Fitting a helical minibinder to a lipocalin-like protein

The surface this binder covers is a largely hydrophobic patch of strands and loops, rich in methionine, proline and phenylalanine, with a few charged residues. It belongs to a lipocalin-like domain-containing protein from Gammaproteobacteria.

Target sequence: MGTWTVTAKSPTGPMDSSLELKEEGGQLSGVQSGDGSSDVIDEITYDSSTGEIFWINKIKKPMKLKLQFKGVVEGDTMSGKVKTGFMGSFAFTGKKA

Starting binder: NKKSQKFNEHNLAKMILALFKKYLKKVYKKHPNAGKKIKKEAKKLMKALKKIEKAHDEKAIEKEFKKAEKYREKLEKLLKQ

In silico complex, binder last:
């Protein structure tokens, strides 16, 4: 848990956000934040036995789009892919603050 | 190191525009013999993307992205036939 800097390696260049993860009563929740905006992450799972992590950021601007992050956490880093639905996928990395 | 961009509406708009262009290129490549309905809908999507490229106002960009998504959805339905 904690705060992560997530870098999405998008087709227009790397894009950074902050992901704050909390666990309360066995339930994971989070907030993914950018420059002057934040999105509540209500769909997040983590498998401690495999290190697999998954979450969905439902952005609303400039249009509604589901960004599905699926990756593996290893110590203070994570890596994986962001799926953009009909438009393919691209890599992301994360580093714990 | 290469400078990264902040996760915000402006930079997301650039990303999503690039993704739509990639999608449209794939449609033309995969369906070179597409019928009139598919070609017409693809042209509507292309026109919306060109308006986004020229737009300076965030609300105008948001409005055109709404149109682009509707055209993409209709295009996908036509491609399934």
């Amino acid at each position: 848990m904690g705060t992560w800097t997530v870098t999405a390696k998008s087709p227009t260049g790397p894009m950074d956000s902050s992901l704050e993860l909390k666990e309360e009563g066995g339930q994971l929740s989070g907030v993914q934040s950018g420059d002057g905006s934040s999105d509540v992450i209500d769909e997040i799972t983590y498998d401690s036995s495999t290190g697999e992590i998954f979450w969905i950021n439902k952005i609303k601007k400039p249009m509604k789009l589901k960004l599905q992050f699926k990756g593996v956490v290893e110590g203070d880093t994570m890596s994986g892919k962001v799926k953009t639905g009909f438009m393919g996928s691209f890599a992301f990395t994360g580093k714990k603050a | 190191n290469k400078k990264s961009q902040k996760f915000n509406e402006h930079n997301l708009a650039k990303m999503i525009l690039a993704l739509f262009k990639k999608y449209l290129k794939k449609v033309y490549k995969k369906h070179p013999n597409a019928g009139k309905k598919i070609k017409k809908e693809a042209k509507k999507l292309m026109k919306a993307l060109k308006k986004i490229e020229k737009a300076h106002d965030e609300k105008a960009i948001e409005k055109e992205f709404k149109k682009a998504e509707k055209y993409r959805e209709k295009l996908e339905k036509l491609l399934k036939q």

The 81-residue binder meets the target with helix 1 (replacements at positions 3 to 23) and helix 3 (positions 58 to 77). Each round makes several replacements in the template, the best design so far. Residues belong to the binder unless introduced as the target's. All structures and binding effects here are computed predictions, not experimental results.

Round 1. Phe7 lies against target Met15, Ile59 and Leu67, Leu19 against target Pro11, Thr84 and Met87, Tyr23 against target Phe86, and Phe65 against target Pro62 and Met63. What do Phe7Gln, Leu19Ile, Tyr23Asp and Phe65Arg do?

Prediction: The variant underperforms in silico. The binder shifts, Gln7 finds no lasting partner, and Arg65 sits near target Lys61. Uncompensated loss of packing and charge repulsion probably both contribute.

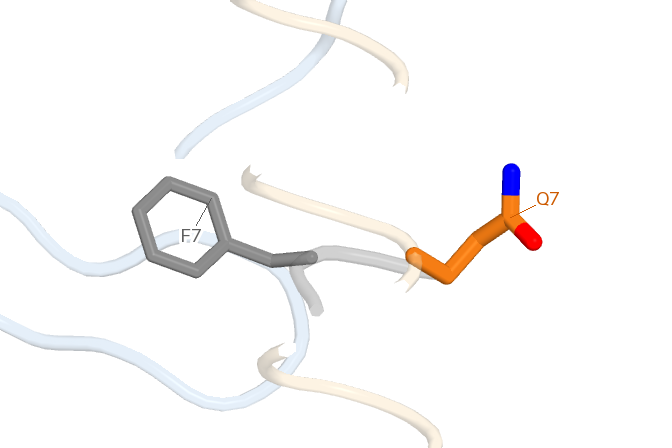
Phe7Gln, with the old binder laid onto the new pose, the old side chain gray and the new orange; target residues, blue in close-ups, are too distant to be drawn. Dashes in these pictures mark polar contacts in a single prediction; some don't hold up in repeat predictions, and the text doesn't count them.

Round 2. Gln5 hydrogen-bonds to the backbone of target Thr12, which Lys14 grazes, and Glu9 touches target Lys61 and Pro62. How do Gln5Glu, Phe7Arg, Glu9Gln and Lys14Ala fare?

Prediction: They come out behind. The binder moves, and positions 5, 7 and 9 all disengage, suggesting that the start of helix 1 loses its hold with nothing gained in return.

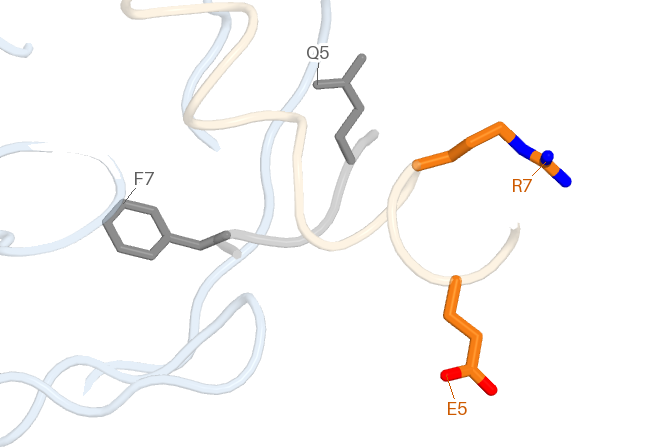
Phe7Arg and Gln5Glu, with the old binder laid onto the new pose.

Round 3. Ile61 brushes target Pro62, Glu62 meets target Lys61 and Pro62, and Glu69 meets target Met63. What follows from Phe7Gly, Ile61Val, Glu62Asp and Glu69Leu?

Prediction: The calculation strongly disfavors them. Gly7 makes no stable contact, and Ser4 and Gln5 lose hydrogen bonds to the target. A new salt bridge from Glu58 to target Lys61 apparently cannot make up the difference.

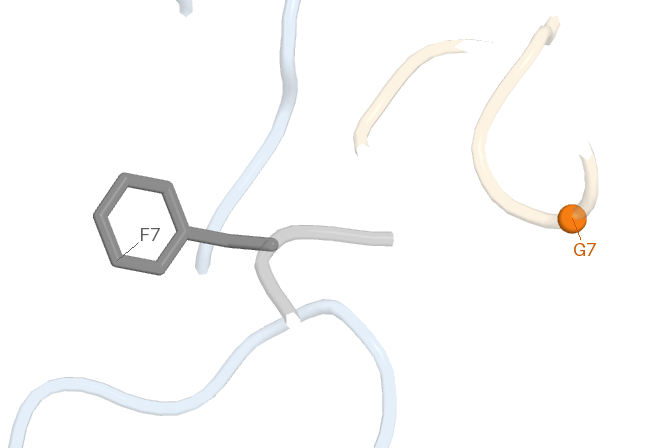
Phe7Gly, with the old binder superimposed on the new pose.

Round 4. Ile16 rests on target Pro62, Met63 and Leu65, and Phe20 on target Met63, Phe86 and Met87. What happens with Ile16Asp, Leu19Pro, Phe20Trp and Phe65Arg?

Prediction: This set is predicted to be highly deleterious. No reliable binding arrangement emerges. Charges facing a hydrophobic surface and a proline within the helix are plausible causes.

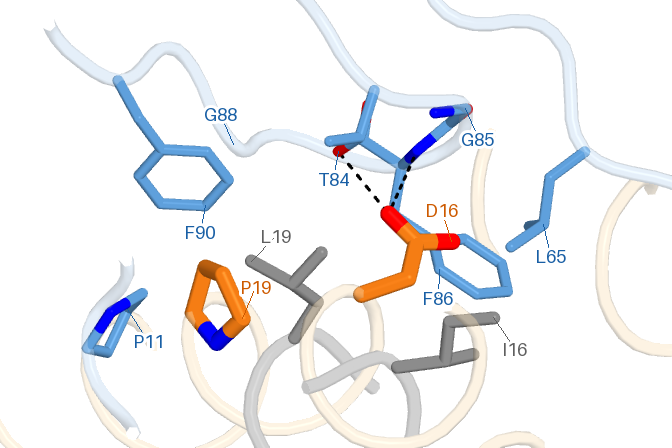
Ile16Asp and Leu19Pro, with target Pro11, Leu65, Thr84, Phe86 and Phe90.

Round 5. Ser4 touches target Pro14 and hydrogen-bonds to target Asp16, while Leu12 contacts target Met15 and Ile59. How do Ser4Ala, Glu9Lys, Leu12Phe and Lys14Ile compare with the template?

Prediction: The design is predicted to bind more weakly. Phe12 keeps leucine's partners, Lys9 retains only target Lys61, and Phe7 loses its backbone hydrogen bond to target Asp35. Extra bulk at 12 or the neighboring lysines may be responsible.

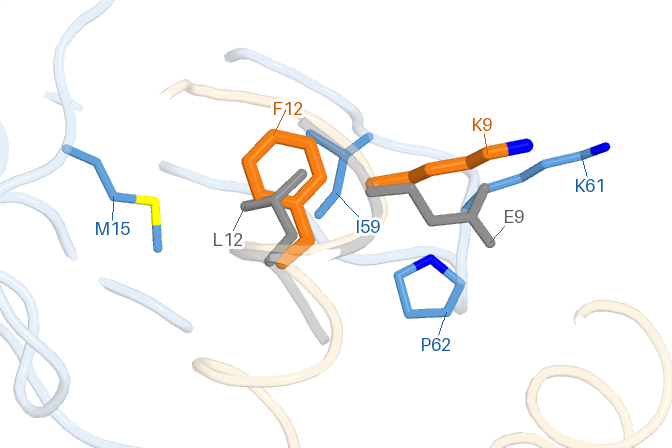
Leu12Phe and Glu9Lys, with target Met15, Ile59, Lys61 and Pro62.

Round 6. Lys6 leans on target Asp35, and Ala18 skims target Pro11 and Thr12. What is the effect of Lys6Arg, Ala18Ile, Leu19Arg and Phe65Lys?

Prediction: The variant falls far behind and cannot be placed on the target with confidence. Positions 19 and 65 both face nonpolar side chains, which probably offer a charge little in exchange for the water it must shed.

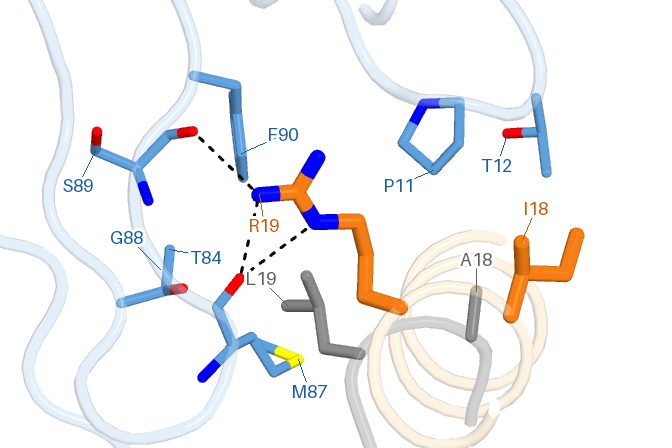
Leu19Arg and Ala18Ile, with target Pro11, Thr12, Thr84, Met87 and Phe90.

Round 7. Ala13 sits against target Pro62, and Gln5 pairs its backbone with target Pro14 and Asp16. What comes of Gln5Phe, Ala13Pro, Ala18Gln and Phe65Trp?

Prediction: The design underperforms badly in silico. Phe5 keeps the backbone pairing but lacks the hydrogen bond to target Thr12. Trp65 and Ile16 lose target Pro62, and Leu12 loses target Met15. Proline, having no backbone hydrogen to donate, may distort helix 1.

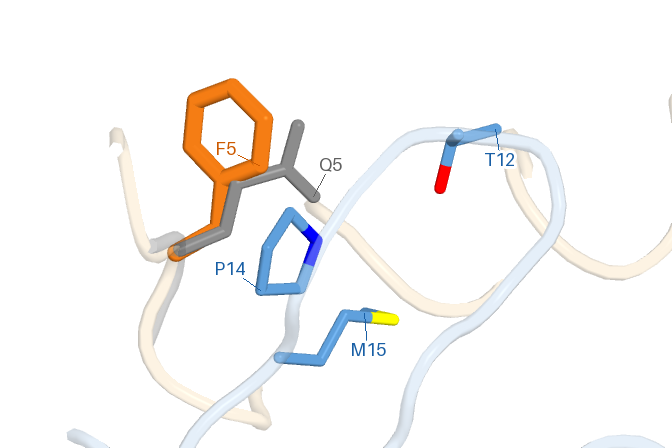
Gln5Phe, with target Thr12, Pro14 and Met15.

Round 8. Lys3 only grazes target Pro14, next to Ser4 and its bond to target Asp16. Where do Lys3Arg, Ser4Asp, Phe20Trp and Glu62Asp leave the design?

Prediction: It is disfavored by the calculation. Trp20 keeps the same partners, but Asp4 puts a negative charge beside target Asp16, and the shorter Asp62 hardly reaches target Lys61 and Pro62. Repulsion and lost reach are the likelier costs.

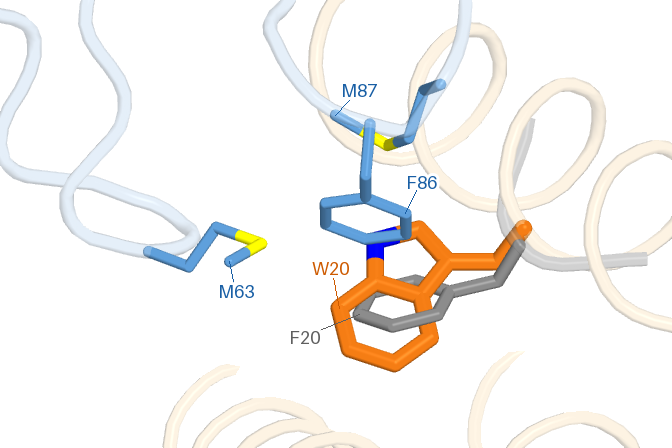
Phe20Trp, with target Met63, Phe86 and Met87.

Round 9. Besides its ring contacts, Phe7 forms backbone hydrogen bonds with target Asp16 and Asp35. What do Lys3Glu, Phe7Ser, Ile16Leu and Glu69Lys bring?

Prediction: Binding is predicted to be much weaker. The binder shifts, Glu3 and Ser7 have no settled contacts, and Leu16 misses target Leu65. Lys69 bonds to the backbone of target Lys64, but the losses along helix 1 seem to dominate.

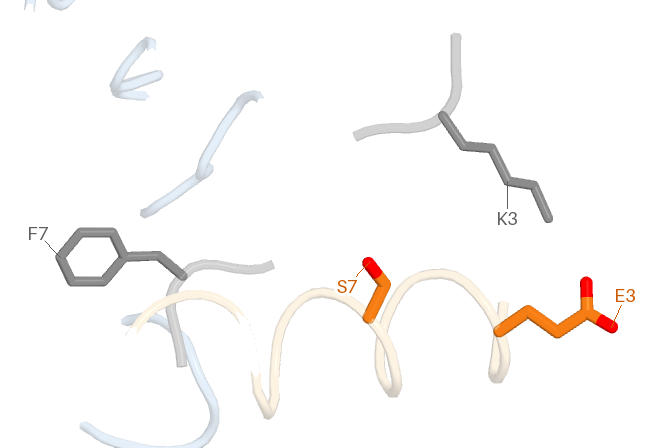
Phe7Ser and Lys3Glu, with the old binder laid onto the new pose.

Round 10. Asn8 touches target Asp35, and Arg72 lies against target Phe86. How does the template respond to Phe7Tyr, Asn8Leu, Ile16Leu and Arg72Leu?

Prediction: The result comes out far behind. In an altered pose, even Tyr7 holds no steady contact, and Leu16 keeps only target Leu65. The added hydroxyl may suit phenylalanine's hydrophobic site poorly, though its effect is not isolated.

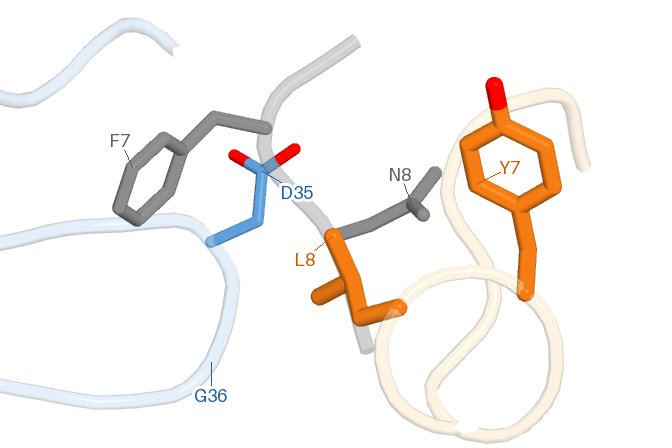
Phe7Tyr and Asn8Leu, with target Asp35 and Gly36 and the old binder laid onto the new pose.

Round 11. Glu9, Leu12 and Phe65 together cover target Ile59, Lys61, Pro62 and Met63. What about Glu9Lys, Leu12Glu, Ala18Met and Phe65His?

Prediction: They are strongly disfavored by the calculation, which finds no dependable pose. A full charge beside target Ile59, lysine near target Lys61 and a more polar ring at 65 could each contribute.

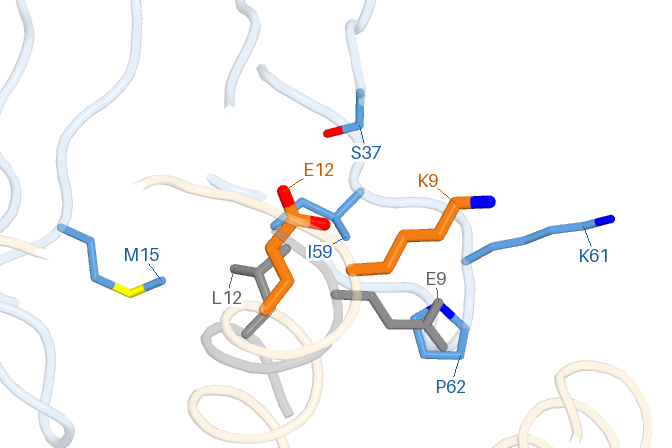
Leu12Glu and Glu9Lys, with target Met15, Ser37, Ile59, Lys61 and Pro62.

Round 12. The binder's Met15 nestles against target Ser10, Met15 and Phe90. What results from Gln5Glu, Glu9Gln, Met15Phe and Glu69Asp?

Prediction: The combination is predicted to be deleterious. Phe15 adds target Pro11 and Thr84, while Leu19 loses that proline and Glu5 lacks the bond to target Thr12. These mixed changes point to no clear cause.

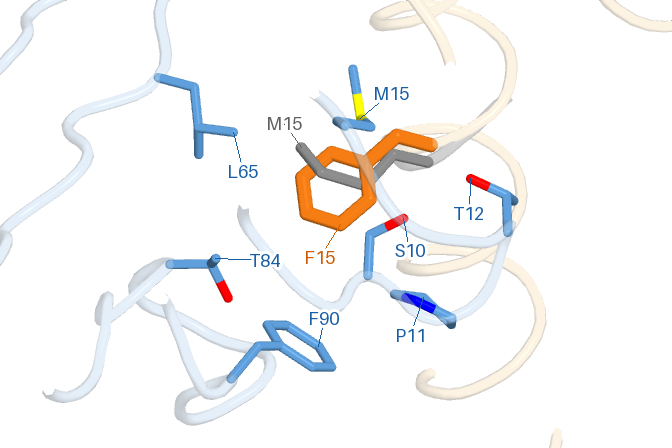
Met15Phe, with target Ser10, Pro11, Met15, Thr84 and Phe90.

Round 13. Glu58 has no regular partner, whereas Ser4, Glu69 and Arg72 contact target Asp16, Met63 and Phe86, respectively. How do Ser4Ala, Glu58Met, Glu69Asn and Arg72Gly fare?

Prediction: The variant outperforms the template in silico, and all four replacements carry forward. Ala4 touches target Pro14 and Asp16, Asn69 keeps target Met63, and Met58 has no steady partner. Gly72 scarcely reaches target Phe86, but Glu73 and Glu76 now meet that ring, and Leu19 gains target Phe90. Removing the long arginine may let helix 3 settle against the loop, although no single replacement can be credited.

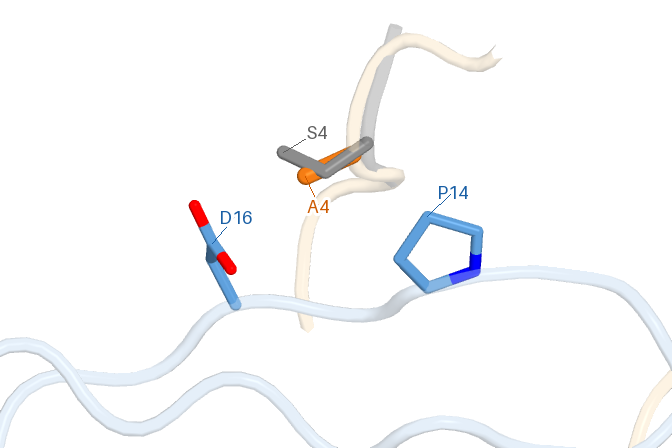
Ser4Ala, with target Pro14 and Asp16.

Round 14. In the new template, Gln5 still bonds to target Thr12, and Leu12 still touches target Met15 and Ile59. What do Gln5His, Leu12Ile, Phe65Met and Gly72Phe do?

Prediction: Weaker binding is predicted. Phe72 reaches target Phe86 and Met65 keeps its position's partners, but His5 loses target Thr12, Ile12 trades target Met15 for Pro62, and Leu19 loses target Phe90. Helix 1 probably fits less well.

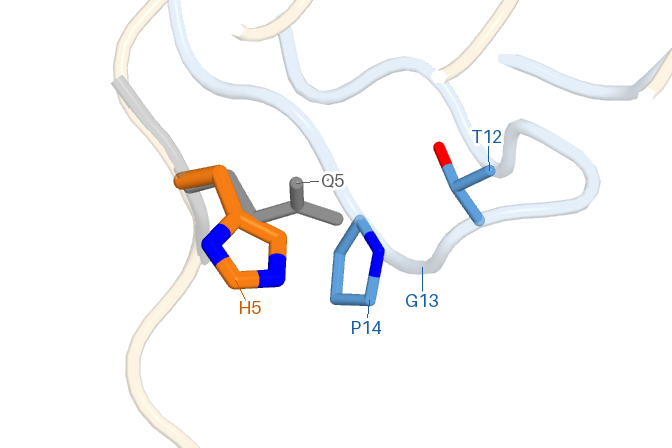
Gln5His, with target Thr12, Gly13 and Pro14.

Round 15. Ala13 and Ile16 share target Pro62, and Leu19 spans target Pro11, Thr84, Met87 and Phe90. What happens with Ala13Gly, Lys14Arg, Ile16Ala and Leu19Lys?

Prediction: The design underperforms by a wide margin, with no trustworthy pose. Glycine may loosen the helix, while alanine removes hydrophobic bulk and lysine brings charge to a mostly nonpolar site.

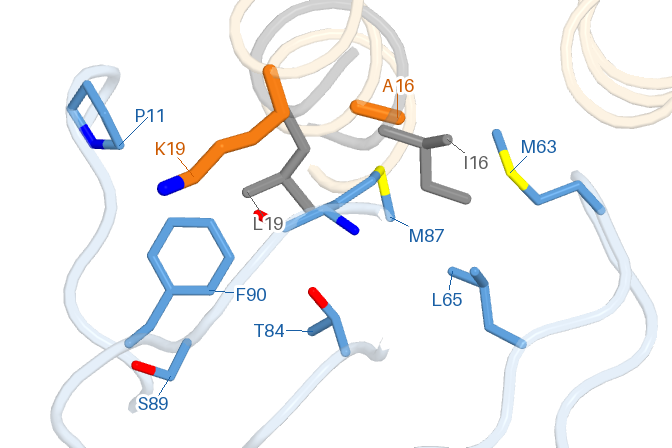
Leu19Lys and Ile16Ala, with target Pro11, Met63, Leu65, Met87 and Phe90.

Round 16. Phe20, Glu73 and Glu76 all contact target Phe86, with Gly72 just in reach of it. What follows from Phe20Val, Gly72Met, Glu73Asp and Glu76Ala?

Prediction: The calculation disfavors them. Val20 keeps only target Met87, and Asp73 disengages. Met72 reaches all of Phe20's former partners but apparently does not offset those losses.

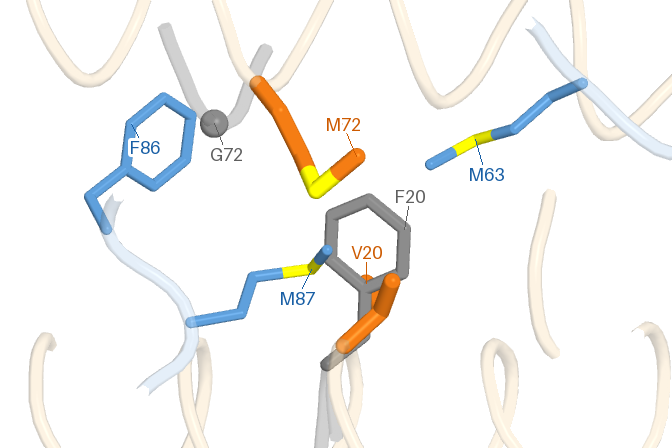
Phe20Val and Gly72Met, with target Met63, Phe86 and Met87.

Round 17. Phe7 covers target Ile59 and Leu67, Leu12 and the binder's Met15 both touch target Met15, and Lys77 has no lasting contact. What is the effect of Phe7Arg, Leu12Asn, Met15Phe and Lys77Glu?

Prediction: The design is predicted to bind more tightly and becomes the template. Phe15 now reaches target Ile59 and Leu67, Arg7 forms a salt bridge with target Asp35, and Asn8 and Asn12 hydrogen-bond to the backbone of target Asp35 and Lys61, respectively. Ala4 and Gln5 give up contacts, and Glu77 makes no steady one. Phe7Arg and Met15Phe each appear in a losing set (rounds 2 and 12), so they may depend on each other: one ring seems to take over the site the other vacates. No variant tests that pair alone.

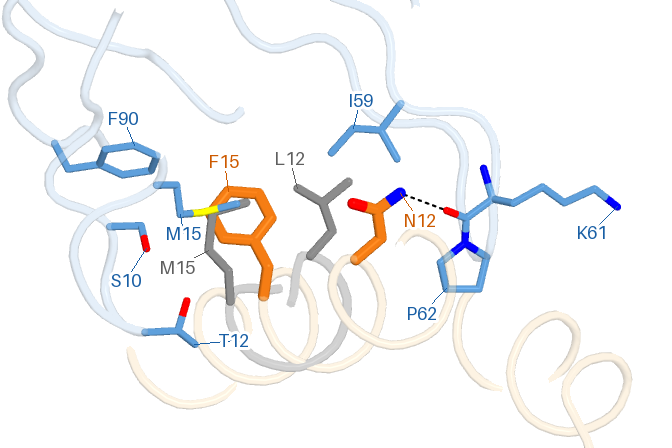
Met15Phe and Leu12Asn, with target Ser10, Met15, Ile59, Lys61 and Phe90.

The round 17 design is the best overall and comes out far ahead of the start in the prediction, with a confidently modelled interface. It carries Ser4Ala, Phe7Arg, Leu12Asn, Met15Phe, Glu58Met, Glu69Asn, Arg72Gly and Lys77Glu.

Final binder: NKKAQKRNEHNNAKFILALFKKYLKKVYKKHPNAGKKIKKEAKKLMKALKKIEKAHDMKAIEKEFKKANKYGEKLEELLKQ

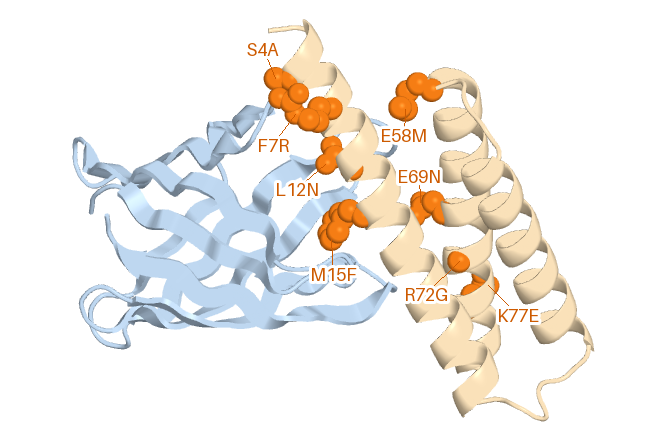
The whole final complex, with the target pale blue, the binder pale orange and side chains that differ from the start as orange spheres.

Against this target, the predictions favor a hydrophobic center with polar contacts at its edge. A phenylalanine should cover target Met15, Ile59 and Leu67, from position 7 or, as in the best design, position 15. Ile16, Leu19, Phe20 and Tyr23 supply bulky, largely nonpolar surfaces for target Met63, Phe86, Met87 and Phe90, while small Ala13 and aromatic Phe65 meet target Pro62. At the edge, the favored design pairs Arg7 with target Asp35 and Glu62 with target Lys61, and uses neutral asparagines at 8 and 12 to bond to the target's backbone. Glycine at 72 accompanies contacts from Glu73 and Glu76 to target Phe86.

The predictions disfavor sets that remove Phe7 without another ring taking over, put charges at 16, 19 or 65, shrink 16 or 20, introduce proline into helix 1, or place like charges beside target Asp16 or Lys61. Because the replacements always come in groups, these preferences are inferences, and a side chain disfavored in one combination may still be favored in another.